# An antibody Fv against a cyanobacterial restriction endonuclease domain

The target was a restriction endonuclease domain-containing protein from Cyanophyceae, and the sequence used may represent a single domain of it.

Target sequence: MPSLETSLPPDWVFIETWVDATSRIPYVLMVVADQKGNYKIYDPKENYKSILESNRYEDVEEFLLEDEYDLVGKRFSDQVLTPPQLAA

Starting Fv: VH: QVQLQESGPGLVKPSETLSLTCTVSGYSNVSVLNINWIRQPFGKGLEWMGYIDYKGETYFNPSLKNRVTISRDTSKNQFSLKLSSVTAADTAVYYCARAKGLTRLAYWGQGTTVTVSS VL: DIQMTQSPSSLSASVGDRVTITCRASQDISDKLNWYQQKPGKAPKLLIYYADDLQSGVPSRFSGSGSGTDYTFTISSLQPEDIATYFCQQAYSLPWTFGGGTKLEIK

Structure prediction before any mutation:
């Protein structure tokens, strides 16, 4: 769990929000896909630490579904947006 | 449903190496999982021993780091614990566990008992 | 290492009683505290995480509270099936550390 990576990749192509609503306070995770075909799960409550990285979206989806997360809303795709530049 | 199962010899002689395997079933790609090892002497508290993360990187309890090795063989859906130079103090039930998220140990195997005795 | 001091070490109560168990951390752990139930011969079962969030499938009679260094676990109305040992665990920094446990019995 010690990780120096605390920023989103600058070349992301889509973001998804997944929520575990089975707990009393819903827990949110964020999926980010980059242009290189990598998918990461970030935990916003843990300062955006990475939980998982894979080059297969199916791995991300299985992980989230096994942990009782559901996709909320639509996938947000970067068709016209530049990702914000995060502090180092 | 994901299942974790510990296995290994129940009896280990002092000074030898304890070797345990955690087999994961019900999951397509186990290489994305973070697997923890926890032990519990009979009637006593729990001790976190270490984990292996999705990158294959390992982290150990400082009290045990010189004796413990954690590894994986994801083609066999297996995670391994080795504890060297055991003594009677290492007699315990050993568990493998997967966190829900980063830190919530929500998924445990049934445990396997290891006795260190001559 | 963060030490977790759990009290009491054992407790007897009657069905229907309110039961309270405490954990004190040796430093501020920012609500990163979990509670587990363990029945004899079984692995621990996660009940509460982040101090006060109930895990899926956990009955509402179980609750957690606290902040900083002081945390409390409560069973609002004790049931016969709640006989177990309860452990707290800090998840703030490695190594994860556990309280010594509270053995709960029914009178």
């Amino acid at each position: 769990m010690p990780s120096l990576e605390t920023s989103l990749p600058p070349d992301w192509v889509f973001i998804e929000t997944w929520v575990d609503a089975t707990s009393r306070i819903p827990y949110v995770l964020m999926v980010v896909a980059d242009q290189k075909g990598n998918y990461k799960i970030y935990d916003p409550k843990e300062n955006y630490k990475s939980i998982l990285e894979s080059n297969r979206y199916e791995d991300v989806e299985e992980f989230l579904l096994e942990d009782e997360y559901d996709l909320v809303g639509k996938r947000f795709s970067d068709q016209v947006l530049t990702p914000p530049q995060l502090a180092a | 449903q994901v299942q974790l199962q510990e296995s290994g010899p129940g009896l280990v002689k002092p000074s030898e190496t304890l070797s345990l395997t955690c087999t994961v079933s019900g999951y397509s790609n186990v290489s994305v999982l973070n697997i923890n090892w926890i032990r519990q002497p009979f009637g006593k508290g729990l001790e976190w021993m270490g984990y292996i993360d999705y990158k294959g990187e390992t982290y150990f309890n400082p009290s045990l780091k010189n004796r413990v090795t954690i590894s994986r063989d994801t083609s066999k859906n297996q995670f391994s614990l080795k504890l060297s130079s055991v003594t009677a103090a290492d007699t315990a039930v050993y568990y493998c566990a997967r966190a829900k998220g980063l830190t919530r140990l929500a998924y445990w195997g049934q445990g396997t008992t290891v006795t260190v005795s001559s | 290492d963060i030490q977790m001091t759990q009290s009491p070490s054992s407790l007897s109560a009657s069905v229907g009683d309110r039961v309270t168990i405490t954990c004190r951390a040796s430093q501020d752990i920012s609500d990163k505290l979990n509670w587990y139930q363990q029945k004899p011969g079984k692995a621990p079962k996660l009940l509460i995480y982040y101090a006060d969030d109930l895990q899926s499938g956990v009955p509402s009679r179980f609750s957690g509270s606290g902040s900083g260094t002081d945390y409390t676990f409560t069973i609002s109305s004790l049931q016969p099936e709640d006989i177990a040992t309860y452990f707290c665990q800090q998840a703030y920094s490695l190594p994860w550390t556990f309280g010594g446990g509270t053995k709960l019995e029914i009178k």

The site combined an acidic helical face (Asp59, Glu62, Glu66 and Asp67, surrounding Phe63), strand residues such as Tyr27, Ile51 and Leu52, and loops bearing Ser23, Ile25, Lys45, Glu46, Lys49 and Tyr69. All structures and binding outcomes here were estimated by computation, and none was measured.

Binder residues are marked HC (heavy chain) or LC (light chain), and unmarked residues belong to the target. Numbering runs sequentially along each chain and follows no antibody scheme. Each design was made from the best one so far, called the incumbent, and compared with it.

## CDR-L2, CDR-H3 and their neighbors

When LC Asp53Tyr was introduced, the prediction was tighter binding. In CDR-L2, the aspartate had packed only against Ile25, whereas the tyrosine also reached Ser23, Tyr27 and Lys45. A broad ring probably suited this patch because it could cover both nonpolar side chains and the aliphatic stem of the lysine.

Nearby hydrogen bonds shifted as well. The LC Leu54 backbone bonded to Ser23 and LC Ser56 to Glu68, while the bonds from LC Tyr49 to Ser23 and from the LC Asp52 backbone to Arg24 disappeared. The edit was carried forward.

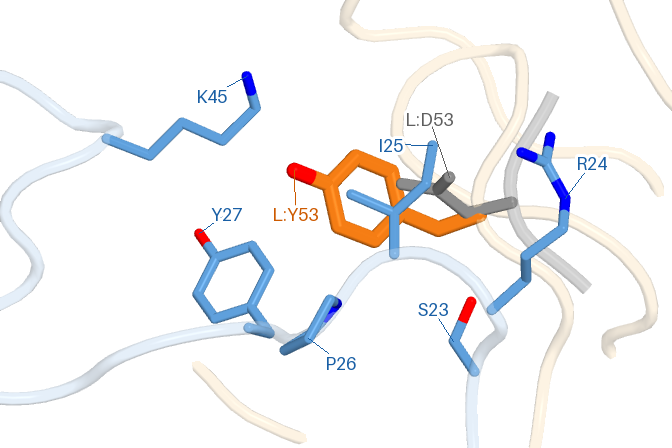
LC Asp53Tyr is shown with Ser23, Ile25, Tyr27 and Lys45, with the old side chain in gray, the new one in orange and target residues in blue. Only one of the repeated predictions is pictured each time, with dashes for its possible hydrogen bonds; the description keeps to bonds found in a majority of the models.

HC Ala99Leu appeared to leave predicted affinity much higher. The alanine, in CDR-H3, had made no steady contact with the target, and the leucine only grazed Asp67. Elsewhere, HC Tyr107 picked up a hydrogen bond to Asp67 and HC Tyr54 lost its packing on Ile51. These contacts hardly explained so large a gain, and the leucine may instead have supported the loop from within. This design became the incumbent.

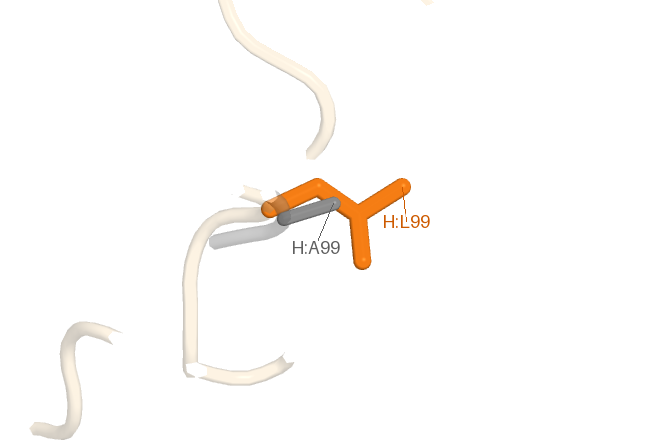
HC Ala99Leu is shown with no target residue close enough to be drawn.

Bearing HC Asn29Lys/Leu102Gln, the binder was predicted to bind far less strongly. In CDR-H1, the lysine replaced a hydrogen bond to Asp59 with a salt bridge, but it also brought positive charge close to Arg56. In CDR-H3, the glutamine kept the leucine's packing on Lys49 and Ile51 and lost that on Glu46. HC Arg104 gained a salt bridge to Asp20.

Either charge repulsion or a polar amide against Ile51 could have been costly, but the paired edits left the cause unresolved. Neither was kept.

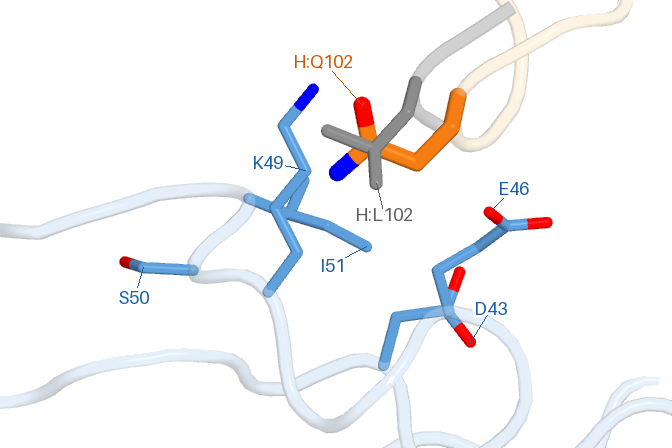
HC Leu102Gln is shown with Asp43, Glu46, Lys49 and Ile51.

Once HC Tyr107Met/LC Tyr50Leu was introduced, the modelled interaction weakened. Methionine, lacking a hydroxyl, gave up the CDR-H3 tyrosine's hydrogen bond to Asp67 and found no steady partner. The CDR-L2 leucine packed on Tyr27, where the former ring had packed on Lys45.

The rest of CDR-H3 also adjusted: HC Arg104 left Tyr69 and took over the Asp20 salt bridge from HC Lys100, and HC Leu102 reached Asp43. The loss could not be assigned to either edit alone, and the incumbent stayed.

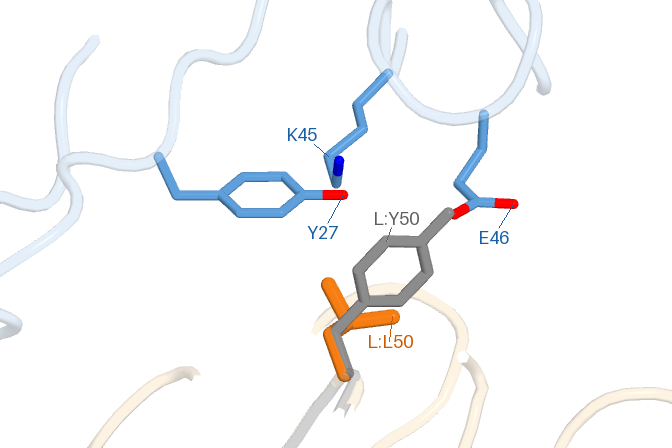
LC Tyr50Leu is shown with Tyr27, Lys45 and Glu46.

## The acidic helical face

The HC Tyr27Phe variant seemed, in the model, to bind about as strongly as the incumbent. This CDR-H1 tyrosine had packed on Glu62 and Glu66 and donated a hydrogen bond to the Phe63 backbone. Phenylalanine lost that bond but packed on all three residues, which suggested that the ring mattered more than its hydroxyl. The tyrosine was retained.

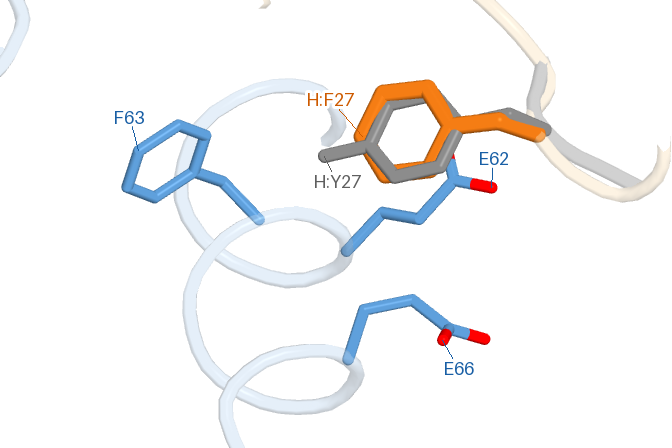
HC Tyr27Phe is shown with Glu62, Phe63 and Glu66.

With the incumbent as the baseline, HC Arg104Thr/Tyr107Phe lowered predicted affinity. The short threonine lost the arginine's hydrogen bond to Tyr69. The phenylalanine could not bond to Asp67 and only brushed it and Glu66. HC Lys100 also lost its salt bridge to Glu68 and its bond to the Asp67 backbone.

The polar groups of CDR-H3 thus appeared to work as a network. Both designs lacking the HC Tyr107 hydroxyl had fared worse, although each carried a second edit. This pair was discarded.

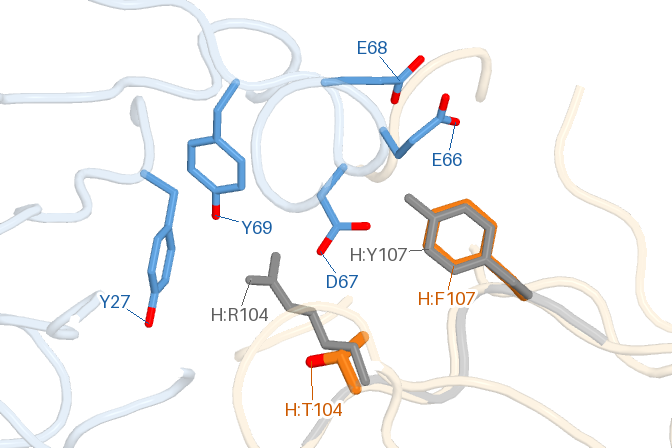
HC Arg104Thr/Tyr107Phe is shown with Glu66, Asp67, Glu68 and Tyr69.

When HC Arg98Asn was introduced, the computed result was much looser binding. The arginine, at the base of CDR-H3, had formed a salt bridge with Asp67, and the shorter, neutral asparagine made no steady contact. New hydrogen bonds to Glu66, from HC Val2 and HC Tyr107, did not make up the difference. This single edit pointed to a need for a long, positive side chain facing the acidic helix, and the arginine stayed.

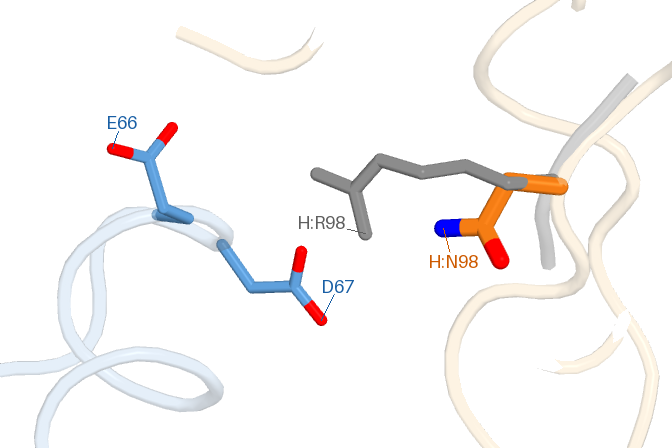
HC Arg98Asn is shown with Glu66 and Asp67.

## Packing around Phe63, Tyr27 and Ile51

It appeared that HC Leu33Phe/LC Tyr50Trp left predicted affinity higher. The CDR-H1 leucine had no steady contact in the incumbent, whereas phenylalanine packed on Phe63. In CDR-L2, tryptophan kept the tyrosine's packing on Lys45, extended it to Tyr27 and Glu46, and hydrogen-bonded to Tyr27.

HC Lys100 gained packing on Tyr69. The HC Ser28 backbone bond to Glu62 was lost, as was the packing of HC Asn29 on Asp59 and of LC Ser56 on Thr22. Both larger side chains plausibly covered more surface, but their separate contributions were unknown. Both were carried forward.

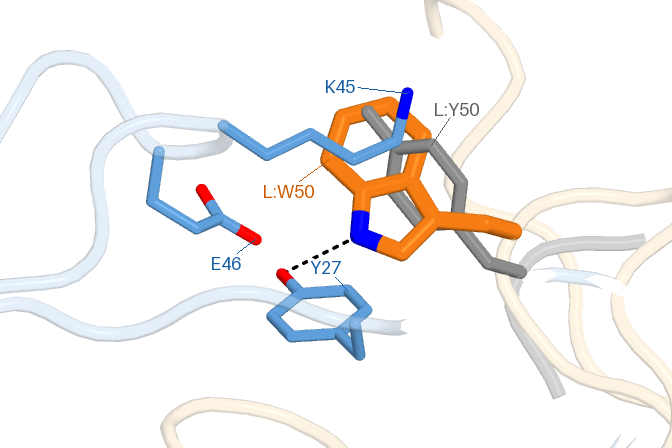
LC Tyr50Trp is shown with Tyr27, Lys45 and Glu46.

Carrying HC Leu102Glu, the binder was expected to hold the target far less strongly. The glutamate still packed on Glu46 and Ile51 but lost Lys49, and HC Lys100 came away from Tyr69. A carboxylate was probably ill suited to a position between a nonpolar isoleucine and another acid, and it formed no salt bridge with Lys49 to offset this. The leucine was kept.

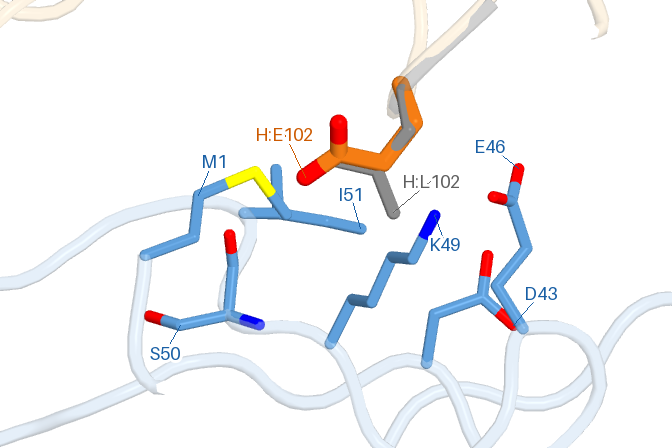
HC Leu102Glu is shown with Asp43, Glu46, Lys49 and Ile51.

Once HC Leu102Pro was in place, the predicted interaction weakened sharply. Proline packed on Asp43, Glu46 and Ile51 but lost the leucine's contact with Lys49. HC Lys100 again left Tyr69, while HC Tyr54 regained Ile51 and LC Lys32 no longer lay near the like charge of Lys49.

Proline is nonpolar, but it is also short and constrains the backbone. Together with the glutamate and glutamine designs, this suggested that the position needed leucine's reach and shape as well as its hydrophobicity. The incumbent was unchanged.

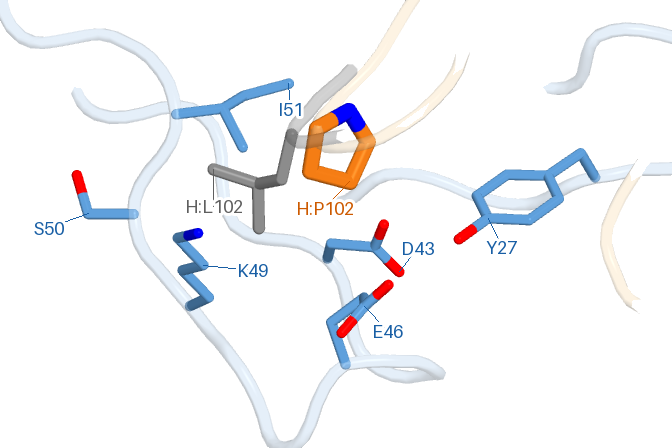
HC Leu102Pro is shown with Asp43, Glu46, Lys49 and Ile51.

## CDR-L2 and the heavy-chain loops

In the model, the LC Tyr53Asp/Ser56Phe variant seemed to bind less strongly than the incumbent. The restored aspartate kept Ile25 and formed a salt bridge with Lys45, but gave up the ring's packing on Tyr27 and Lys45. The phenylalanine rested on Thr22 in place of the serine's hydrogen bonds to Thr22 and Glu68.

Ser23 bonded to LC Tyr49 again instead of LC Leu54, and HC Arg98 gained a salt bridge to Glu66. The result agreed with the earlier preference for tyrosine at LC position 53, though losing the serine may also have contributed. Neither edit was kept.

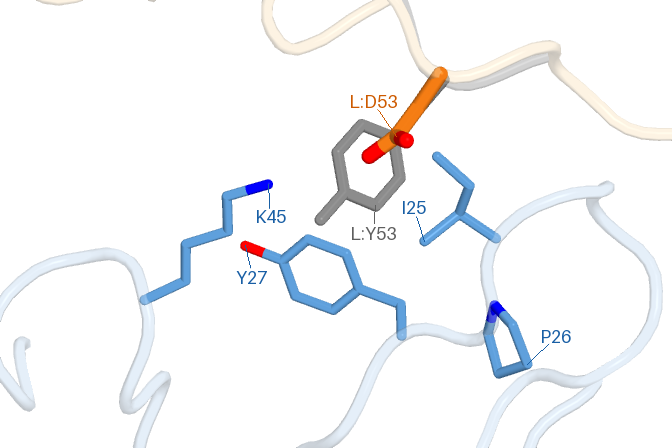
LC Tyr53Asp is shown with Ile25, Tyr27 and Lys45.

Against this incumbent, a repeat of HC Tyr27Phe kept predicted affinity near baseline. Once more, the hydrogen bond to the Phe63 backbone gave way to packing on Phe63. The backbones of HC Val2 and HC Ser28 bonded to Glu66 and Glu62, respectively, and HC Arg98 formed a salt bridge with Glu66, yet these additions brought no clear benefit. The tyrosine remained.

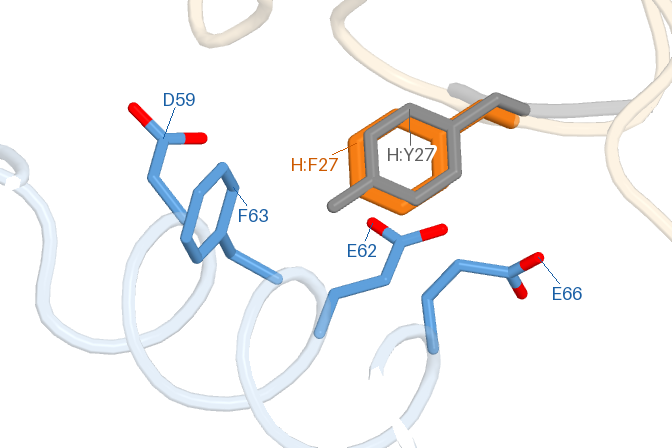
HC Tyr27Phe is shown with Asp59, Glu62, Phe63 and Glu66.

When HC Leu99Tyr was introduced, the model indicated far looser binding. Like leucine, tyrosine made only glancing contact with Asp67, but both HC Lys100 and HC Arg104 lost their contacts with Tyr69. Since leucine had outperformed both a smaller and a larger residue, the position seemed to need a fit of the right size, with the ring perhaps displacing the loop. The edit was discarded.

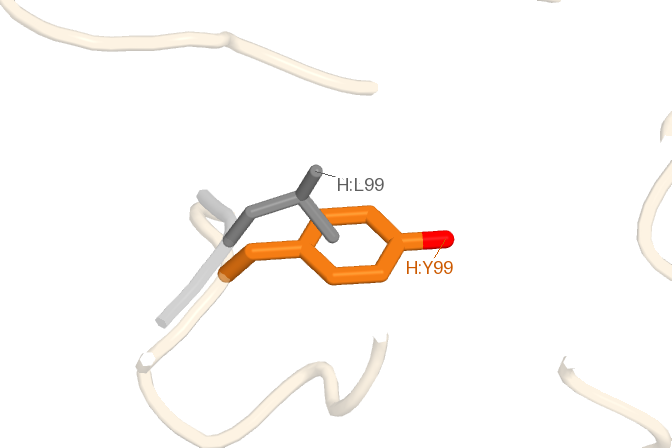
HC Leu99Tyr is shown with no target residue near enough to appear.

HC Phe33Lys appeared to leave predicted affinity far lower. The phenylalanine had packed on Phe63, but with lysine the complex could not be modelled reliably, so no new contacts could be assigned. A plausible reading was that this position needed a nonpolar partner for Phe63, despite the surrounding acids. The phenylalanine stayed.

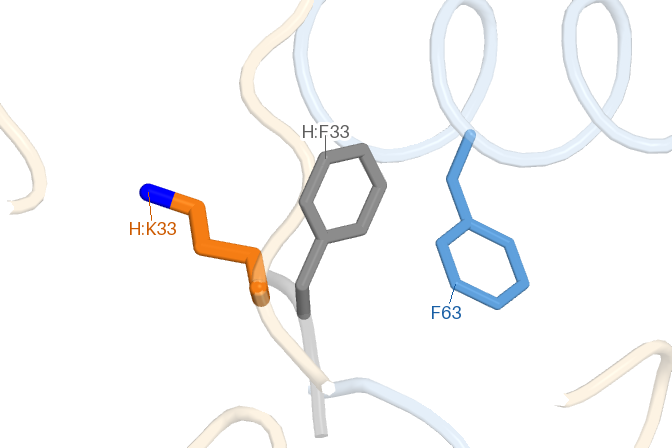
HC Phe33Lys is shown with Phe63.

Bearing HC Ser28Thr, the binder had essentially unchanged predicted strength. Both residues offered a hydroxyl from CDR-H1 and hydrogen-bonded to Glu62, and the added methyl group made no evident difference. The serine was retained.

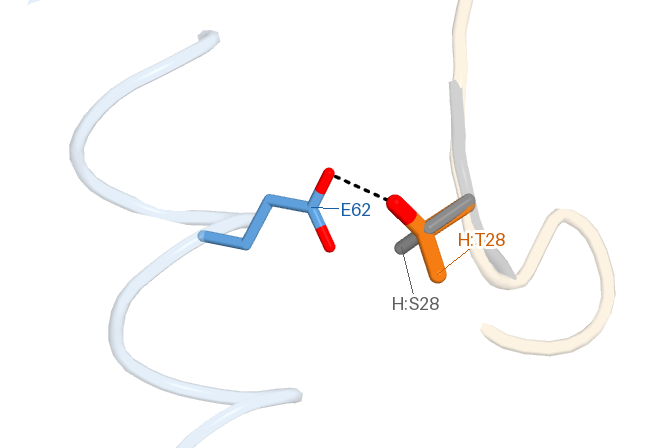
HC Ser28Thr is shown with Glu62.

## The interface as a whole

The best design combined HC Leu33Phe/Ala99Leu with LC Tyr50Trp/Asp53Tyr. Its interface was modelled with confidence, and it was predicted to bind far better than the starting Fv.

Final Fv: VH: QVQLQESGPGLVKPSETLSLTCTVSGYSNVSVFNINWIRQPFGKGLEWMGYIDYKGETYFNPSLKNRVTISRDTSKNQFSLKLSSVTAADTAVYYCARLKGLTRLAYWGQGTTVTVSS VL: DIQMTQSPSSLSASVGDRVTITCRASQDISDKLNWYQQKPGKAPKLLIYWADYLQSGVPSRFSGSGSGTDYTFTISSLQPEDIATYFCQQAYSLPWTFGGGTKLEIK

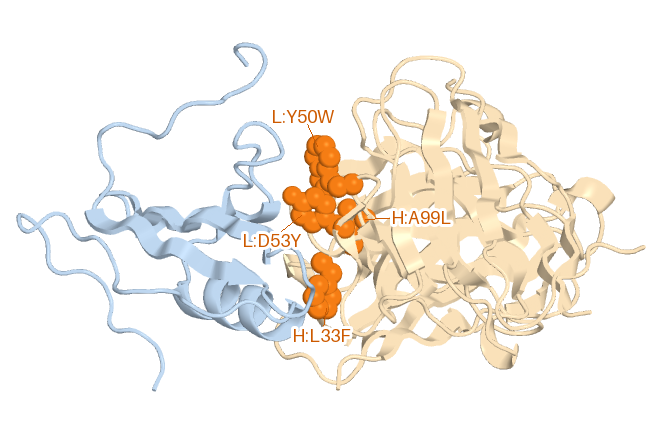
The whole final complex is shown with the target in pale blue, the binder in pale orange and the side chains that differ from the start as orange spheres.

The predictions favored positive and hydrogen-bonding groups around Asp67 and Tyr69. The evidence was clearest for HC Arg98, while HC Lys100, HC Arg104 and HC Tyr107 were supported by their contacts or by paired edits. Leucine was preferred at HC position 102, against Ile51 and Lys49, and at HC position 99, where it probably shaped the loop.

Aromatic rings were favored over the Ile25, Tyr27 and Lys45 patch, with LC Tyr53 established alone and LC Trp50 only together with HC Phe33, the partner of Phe63. HC position 27 accepted either tyrosine or phenylalanine, and HC position 28 either serine or threonine.

The predictions argued against removing the charge at HC position 98, placing an acid or proline at HC position 102, putting tyrosine at HC position 99, or facing Phe63 with lysine. Acidic as the site was, it favored positive charge at particular positions and well-fitted nonpolar side chains between them.